# Designing a nanobody against a TerB family protein

The target is a TerB family tellurite resistance protein from Gammaproteobacteria, possibly a single domain of it. The site is largely helical and mixes hydrophobic side chains with charged ones.

Target sequence: MTEKEYAIHMIRWINKLGLPDIEPAKRAFFMAKSFWKEGNTENFEAIKNELWLWVDNNGGPRITSERDMVIVRMIMCVASEDVTEVRDMGFFEDLLVSLGFSYDEAYEGTE

Starting nanobody: QVQLVESGGGLVQAGGSLTLSCVASGRTGSLFVMGWFRQAPGKEREFVAAIALIGGRTNYADSVKGRFTISRDDAKNTVYLQMNSLKPEETAVYYCAAVPYPVLRLKVGKVNYWGQGTQVTVSS

The predicted pose of the binder on its target:
Amino acid sequence: MTEKEYAIHMIRWINKLGLPDIEPAKRAFFMAKSFWKEGNTENFEAIKNELWLWVDNNGGPRITSERDMVIVRMIMCVASEDVTEVRDMGFFEDLLVSLGFSYDEAYEGTE
Amino acid sequence: QVQLVESGGGLVQAGGSLTLSCVASGRTGSLFVMGWFRQAPGKEREFVAAIALIGGRTNYADSVKGRFTISRDDAKNTVYLQMNSLKPEETAVYYCAAVPYPVLRLKVGKVNYWGQGTQVTVSS
């Protein structure tokens, strides 16, 4: 898969799983769609810093559900101009497996 | 905030082994990757190894592949660096590092949390 195809694949998964009720995560996901699907320029450094600070200030998994925090991590994977390392290292697939999917399900359609 | 505390450094003869530990505490739930850097006197801090905290994928500097192993114990919020076949040029302060981003190719300027370091001295 190309980077764009892989990013769109990740976006489809996140849409299926549903966005957590976390404002900077919703905005980061919107920016990811804007960049990868619409071709717009986006500043991911600012939103990643904001989301990281939100998670840090809110105690991470202890304040929000563990599922929601996995989805936040999935959004962090696609909220970037470069998804090569995520794709090559299988980060997103490992996150799907942590939610209870099989590796076969997680990798389906990426080959 | 996140605090990182290294331990396990010391003096060892060339060819010997050491295991370093890094315990993460505080708001560790945001962390994606932990790893190790080292800094020899008068040199820049350089990457050694990293491990993803979900899935356990690893990355190593070429100079340590096959001799160093990074591992983790999630129950203890601890990351280990097993160093075998140590060389005198690996004398350095070893620093634990952590980031909240999905990146195994860690860069000094992109690390969010550092430990205070532990000295490793490899004698000839």

Residues are numbered sequentially along each chain, without an antibody numbering scheme. The structures and binding effects described here are computed predictions, and none has been measured.

Initially, the nanobody's CDR1 loop touches target D56, R73 and L95, CDR2 lies against the stretch from M89 to L95, and CDR3 spans W52, E85 and F91. All mutations are in the nanobody, and each design is compared with the working design, the best so far.

## F32W + R105S

This pair improves predicted binding and becomes the working design. In CDR1, F32 packs against target R73 and L95, while the larger W32 also reaches M76 and C77. In CDR3, S105 trades arginine's salt bridge with target E85 for a hydrogen bond and keeps the backbone hydrogen bond. Because the mutations arrive together, this comparison credits neither alone.

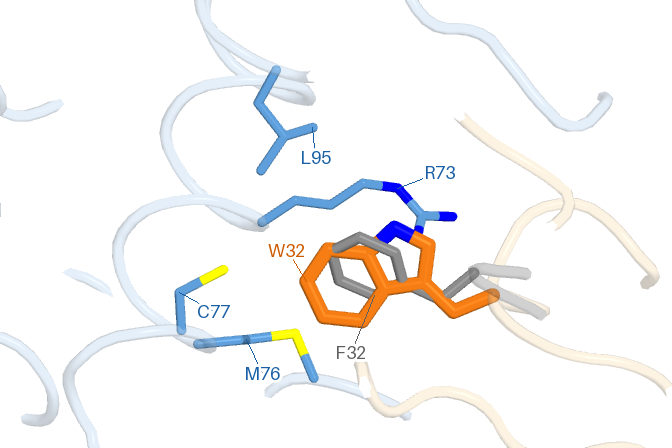
F32W beside target R73, M76, C77 and L95, with the old side chain in gray, the new one in orange and target residues in blue. These views use one predicted model apiece and draw its polar contacts as dashes; a bond that most other predictions lack is treated as absent in the text.

## I54N

Predicted binding is reduced by I54N, so isoleucine stays. I54, in CDR2, packs against target R73 and L95, whereas asparagine only grazes I63, D94 and L95. A polar amide is probably a poor substitute for hydrocarbon on this surface.

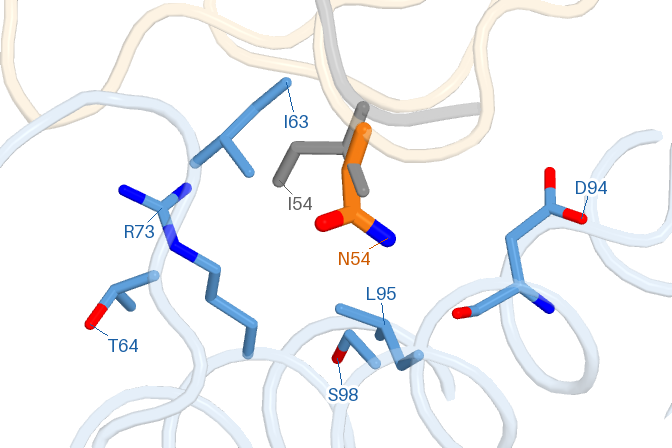
I54N with nearby target residues, including I63, R73, D94 and L95.

## P100R

P100R improves predicted binding and joins the working design. Both proline and arginine at this CDR3 position pack against target W52, and the only new contact lies elsewhere, between nanobody N77 and target R62. A longer side chain or a freer backbone may help, but the contacts do not settle the cause.

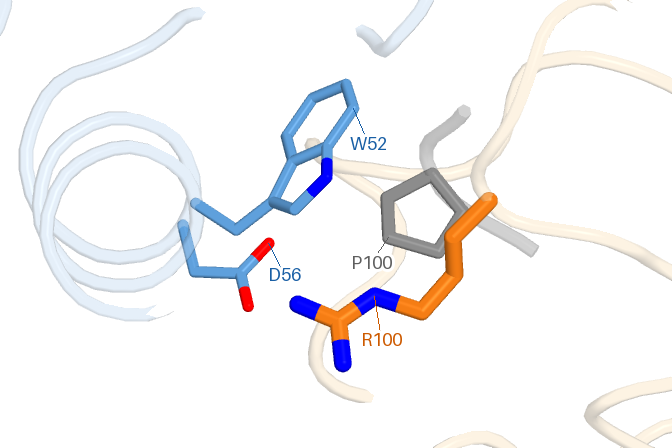
P100R beside target W52 and D56.

## S30R

With S30R, predicted binding is sharply reduced, and the mutation is dropped. S30, in CDR1, touches target W52 and makes a backbone hydrogen bond to D56. Arginine replaces that bond with a salt bridge, while nanobody W32 gains contact with target L95 but loses M76. The added bulk may shift the loop at a cost the salt bridge cannot repay.

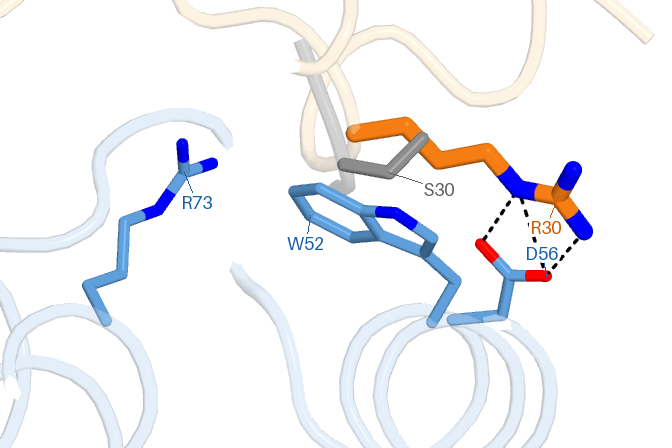
S30R among target W52, D56 and R73.

## R57I

R57I reduces predicted binding and is set aside. R57, in CDR2, hydrogen-bonds to the backbone of target M89 and G90 and to Y107, and forms a salt bridge with D94. Isoleucine packs against M89 and F91 but cannot make these polar links, which likely explains the loss.

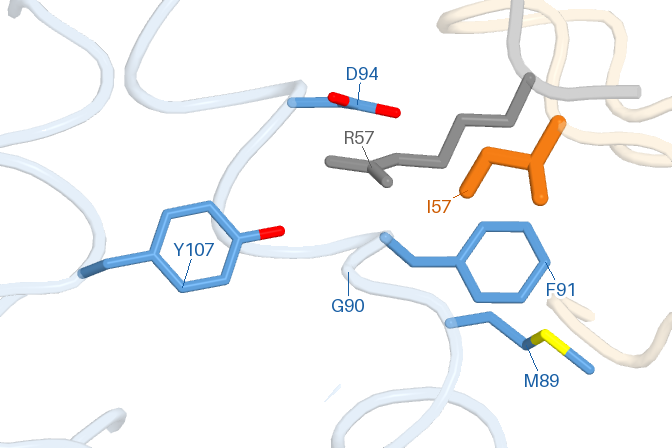
R57I with target M89, G90, F91, D94 and Y107.

## W32F

Restoring phenylalanine reduces predicted binding, so tryptophan remains. In the current working design, W32 touches target W52, R73, M76, C77 and F91, while F32 reaches only R73 and M76. This reversal isolates position 32 and suggests that the larger ring fills the mostly hydrophobic patch better. The separate effect of R105S remains unknown.

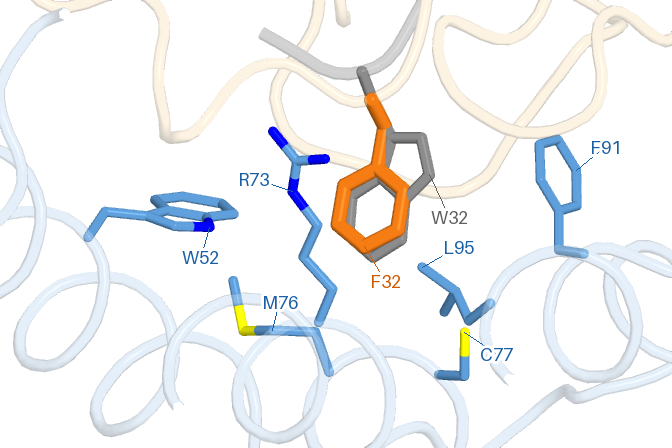
W32F amid target W52, R73, M76, C77, F91 and L95.

## L31E

The L31E design has reduced predicted binding and is not kept. Both CDR1 residues make a backbone hydrogen bond to target R73, but only leucine packs against R62. Glutamate forms no salt bridge with either arginine, so it appears to give up packing for nothing in return.

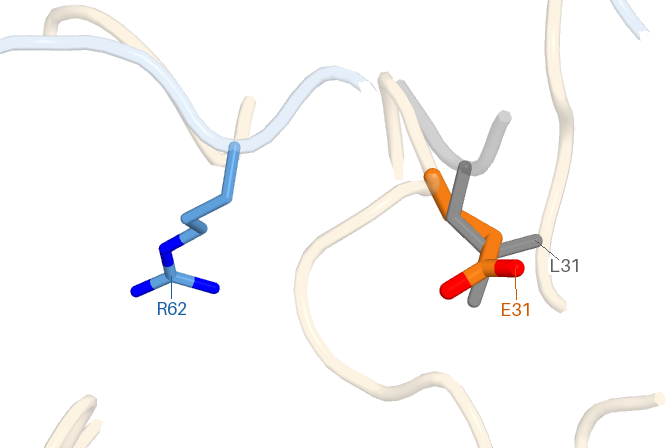
L31E next to target R62.

## L104P + S105Y

Together these CDR3 mutations greatly reduce predicted binding, and both are discarded. L104 packs against target M89 and F91, and both original residues hydrogen-bond to E85. P104 still touches F91 and both replacements touch E85, but the hydrogen bonds vanish. Proline has no backbone NH to donate and tyrosine is much bulkier than serine, so either could be responsible.

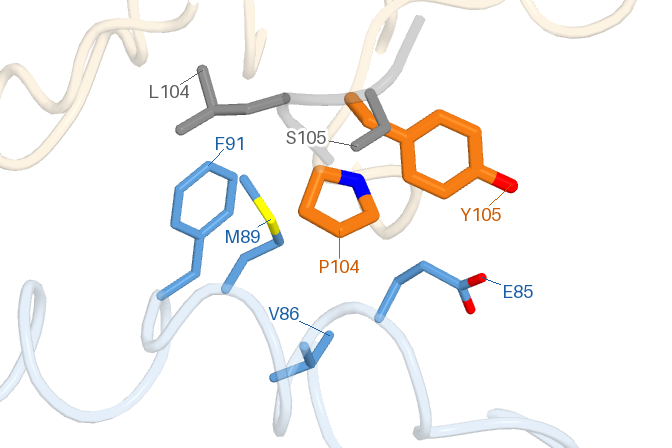
L104P + S105Y near target E85, V86, M89 and F91, with the old binder overlaid on the new pose.

## R57G

Predicted binding is reduced with R57G, and arginine is retained. Glycine makes no lasting contact with the target, giving up the links to M89, G90, D94 and Y107. Taken with R57I, this suggests that the position needs arginine's reach and polar tip.

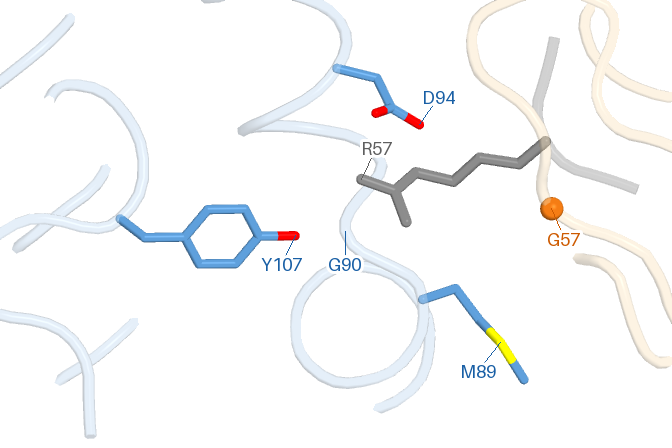
R57G beside target M89, G90, D94 and Y107.

## L104Y

L104Y brings a large reduction in predicted binding and is rejected. The design cannot be placed reliably on the target, so its contacts cannot be interpreted. One possibility is that tyrosine does not fit where leucine lies against target M89 and F91.

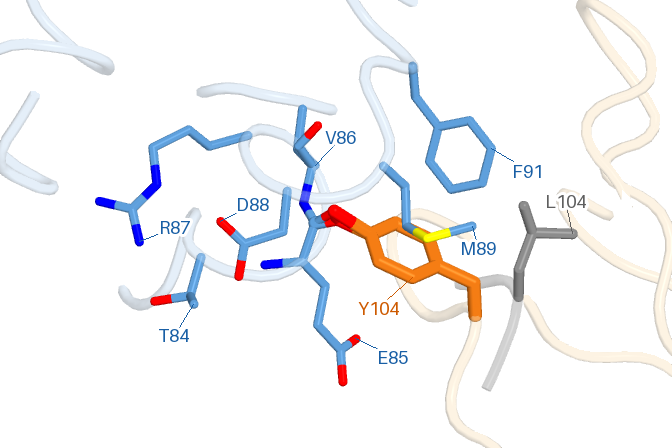
L104Y with the target stretch from T84 to M89, and F91.

## R100F

Predicted binding is essentially unchanged by R100F, and the working design keeps arginine. Phenylalanine packs against target W52, as arginine does. A positive charge therefore seems unnecessary here, and the earlier gain may reflect a larger side chain or simply the removal of proline.

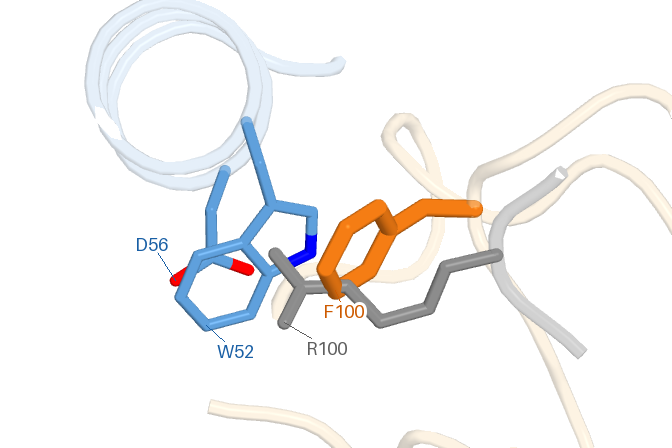
R100F beside target W52 and D56.

## I54Q

Glutamine at position 54 reduces predicted binding and is not adopted. It keeps contact with target L95 and adds hydrogen bonds to S98 and the T64 backbone, but loses isoleucine's packing against I63 and R73. As with asparagine, polarity seems not to make up for lost hydrophobic contact.

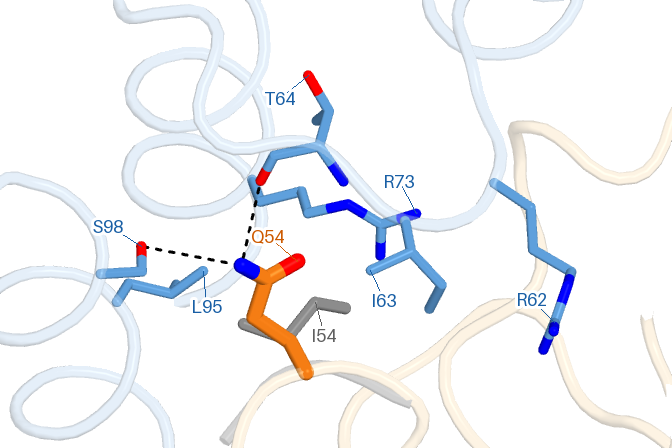
I54Q among target residues including I63, T64, R73, L95 and S98.

## P102R

Predicted binding is greatly reduced by P102R, so proline stays. P102, in CDR3, rests against target V86 and F91, whereas the arginine design has no dependable binding pose. A long, charged side chain is plausibly hard to accommodate on this nonpolar patch.

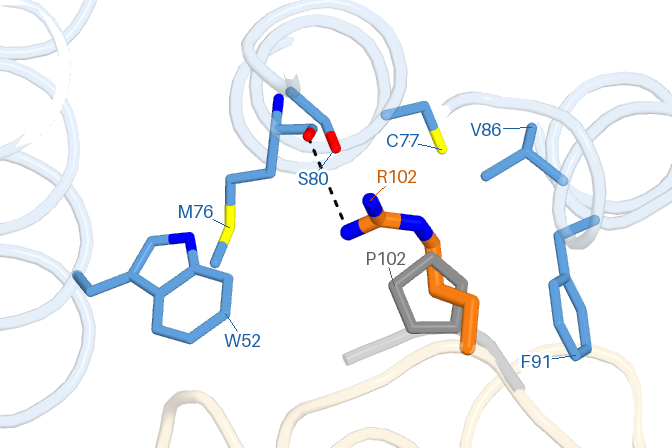
P102R with target residues including M76, C77, V86 and F91.

## L104D

L104D is dropped, with predicted binding sharply reduced. Aspartate loses the packing against target M89 and F91 and the backbone hydrogen bond to E85, which it now scarcely reaches. Repulsion between the two acids may contribute. Alongside the other variants here, this points to a need for leucine's shape and hydrophobicity.

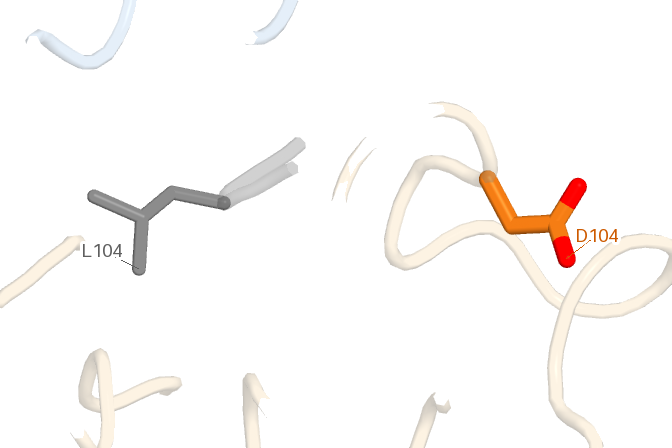
L104D with the old binder overlaid on the new pose, where no target residue is close enough to be drawn.

## P102V

Valine at position 102 also greatly reduces predicted binding and is discarded. It touches target V86 and F91 just as proline does, so its own contacts do not explain the result. Elsewhere, nanobody V33, L53 and R57 lose packing against target F91, R62 and D94, respectively. Proline may hold CDR3 in a shape that neither valine nor arginine maintains.

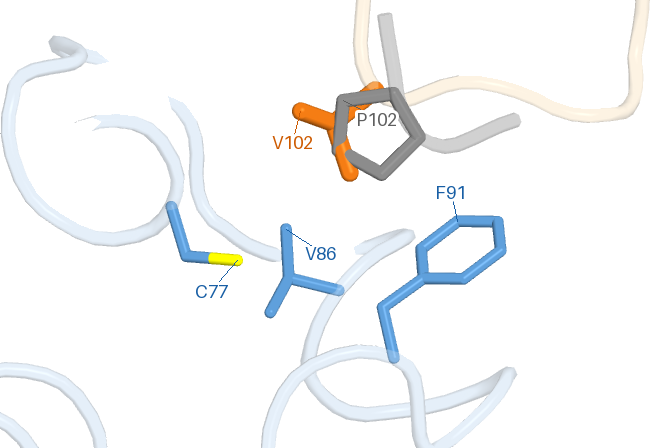
P102V beside target C77, V86 and F91.

## A52S

A52S improves predicted binding and is carried into the working design. Alanine and serine at this CDR2 position both only brush target F91, and a few contacts elsewhere are lost. The hydroxyl might support the loop, but the interface contacts offer no explanation for the gain.

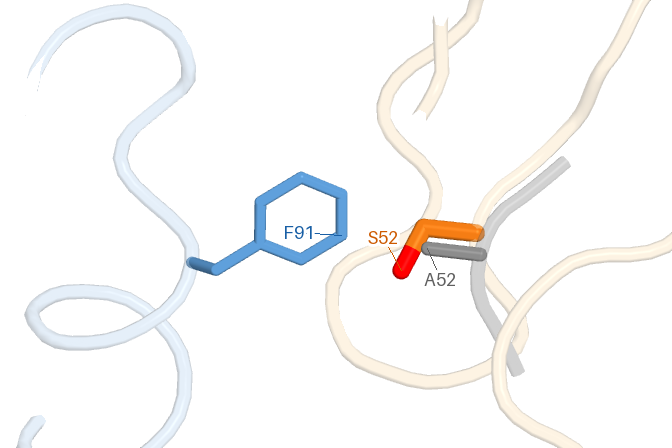
A52S near target F91.

## I54V + G55K

This CDR2 pair reduces predicted binding, leaving the working design as it is. V54 touches target D94 in place of isoleucine's R73 and L95. K55 packs against D94 and V97, where glycine hardly reached D94, but forms no salt bridge. Lost packing would fit the other position 54 results, although the two mutations cannot be separated.

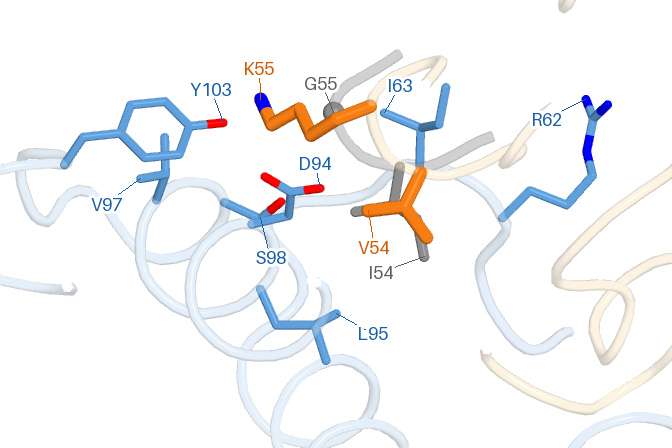
I54V + G55K with target residues including D94, L95 and V97.

## The final design

The best design carries F32W + A52S + P100R + R105S. Its predicted binding is greatly improved over the start, and its modelled interface is moderately confident.

Final nanobody: QVQLVESGGGLVQAGGSLTLSCVASGRTGSLWVMGWFRQAPGKEREFVAAISLIGGRTNYADSVKGRFTISRDDAKNTVYLQMNSLKPEETAVYYCAAVRYPVLSLKVGKVNYWGQGTQVTVSS

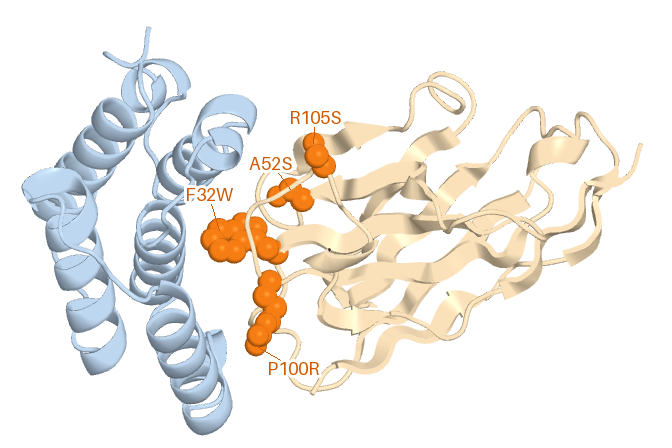
The final complex, with the target in pale blue, the nanobody in pale orange and side chains that differ from the start as orange spheres.

## What the target wants from a binder

The predictions favor well-fitted hydrophobic packing bordered by specific polar contacts. Nanobody W32 supplies a large ring against target R73, M76, C77 and F91, and I54 covers R73 and L95. In CDR3, P102 and L104 meet target V86, M89 and F91, and every design replacing either has much weaker predicted binding, even with nonpolar valine at 102.

Among the polar contacts, the predictions favor nanobody R57 reaching target D94, Y107 and the M89 backbone. The backbones of nanobody residues 104 and 105 hydrogen-bond to target E85, and serine at 105 is compatible with this arrangement. At nanobody position 100, arginine and phenylalanine serve about equally against target W52. Serine is preferred to alanine at nanobody position 52, for reasons that remain unclear.

The computed results argue against arginine at nanobody position 30 or 102, acids at 31 or 104, tyrosine at 104 and amides at 54. A new salt bridge or hydrogen bond is not enough to improve predicted binding when it comes at the expense of existing fit.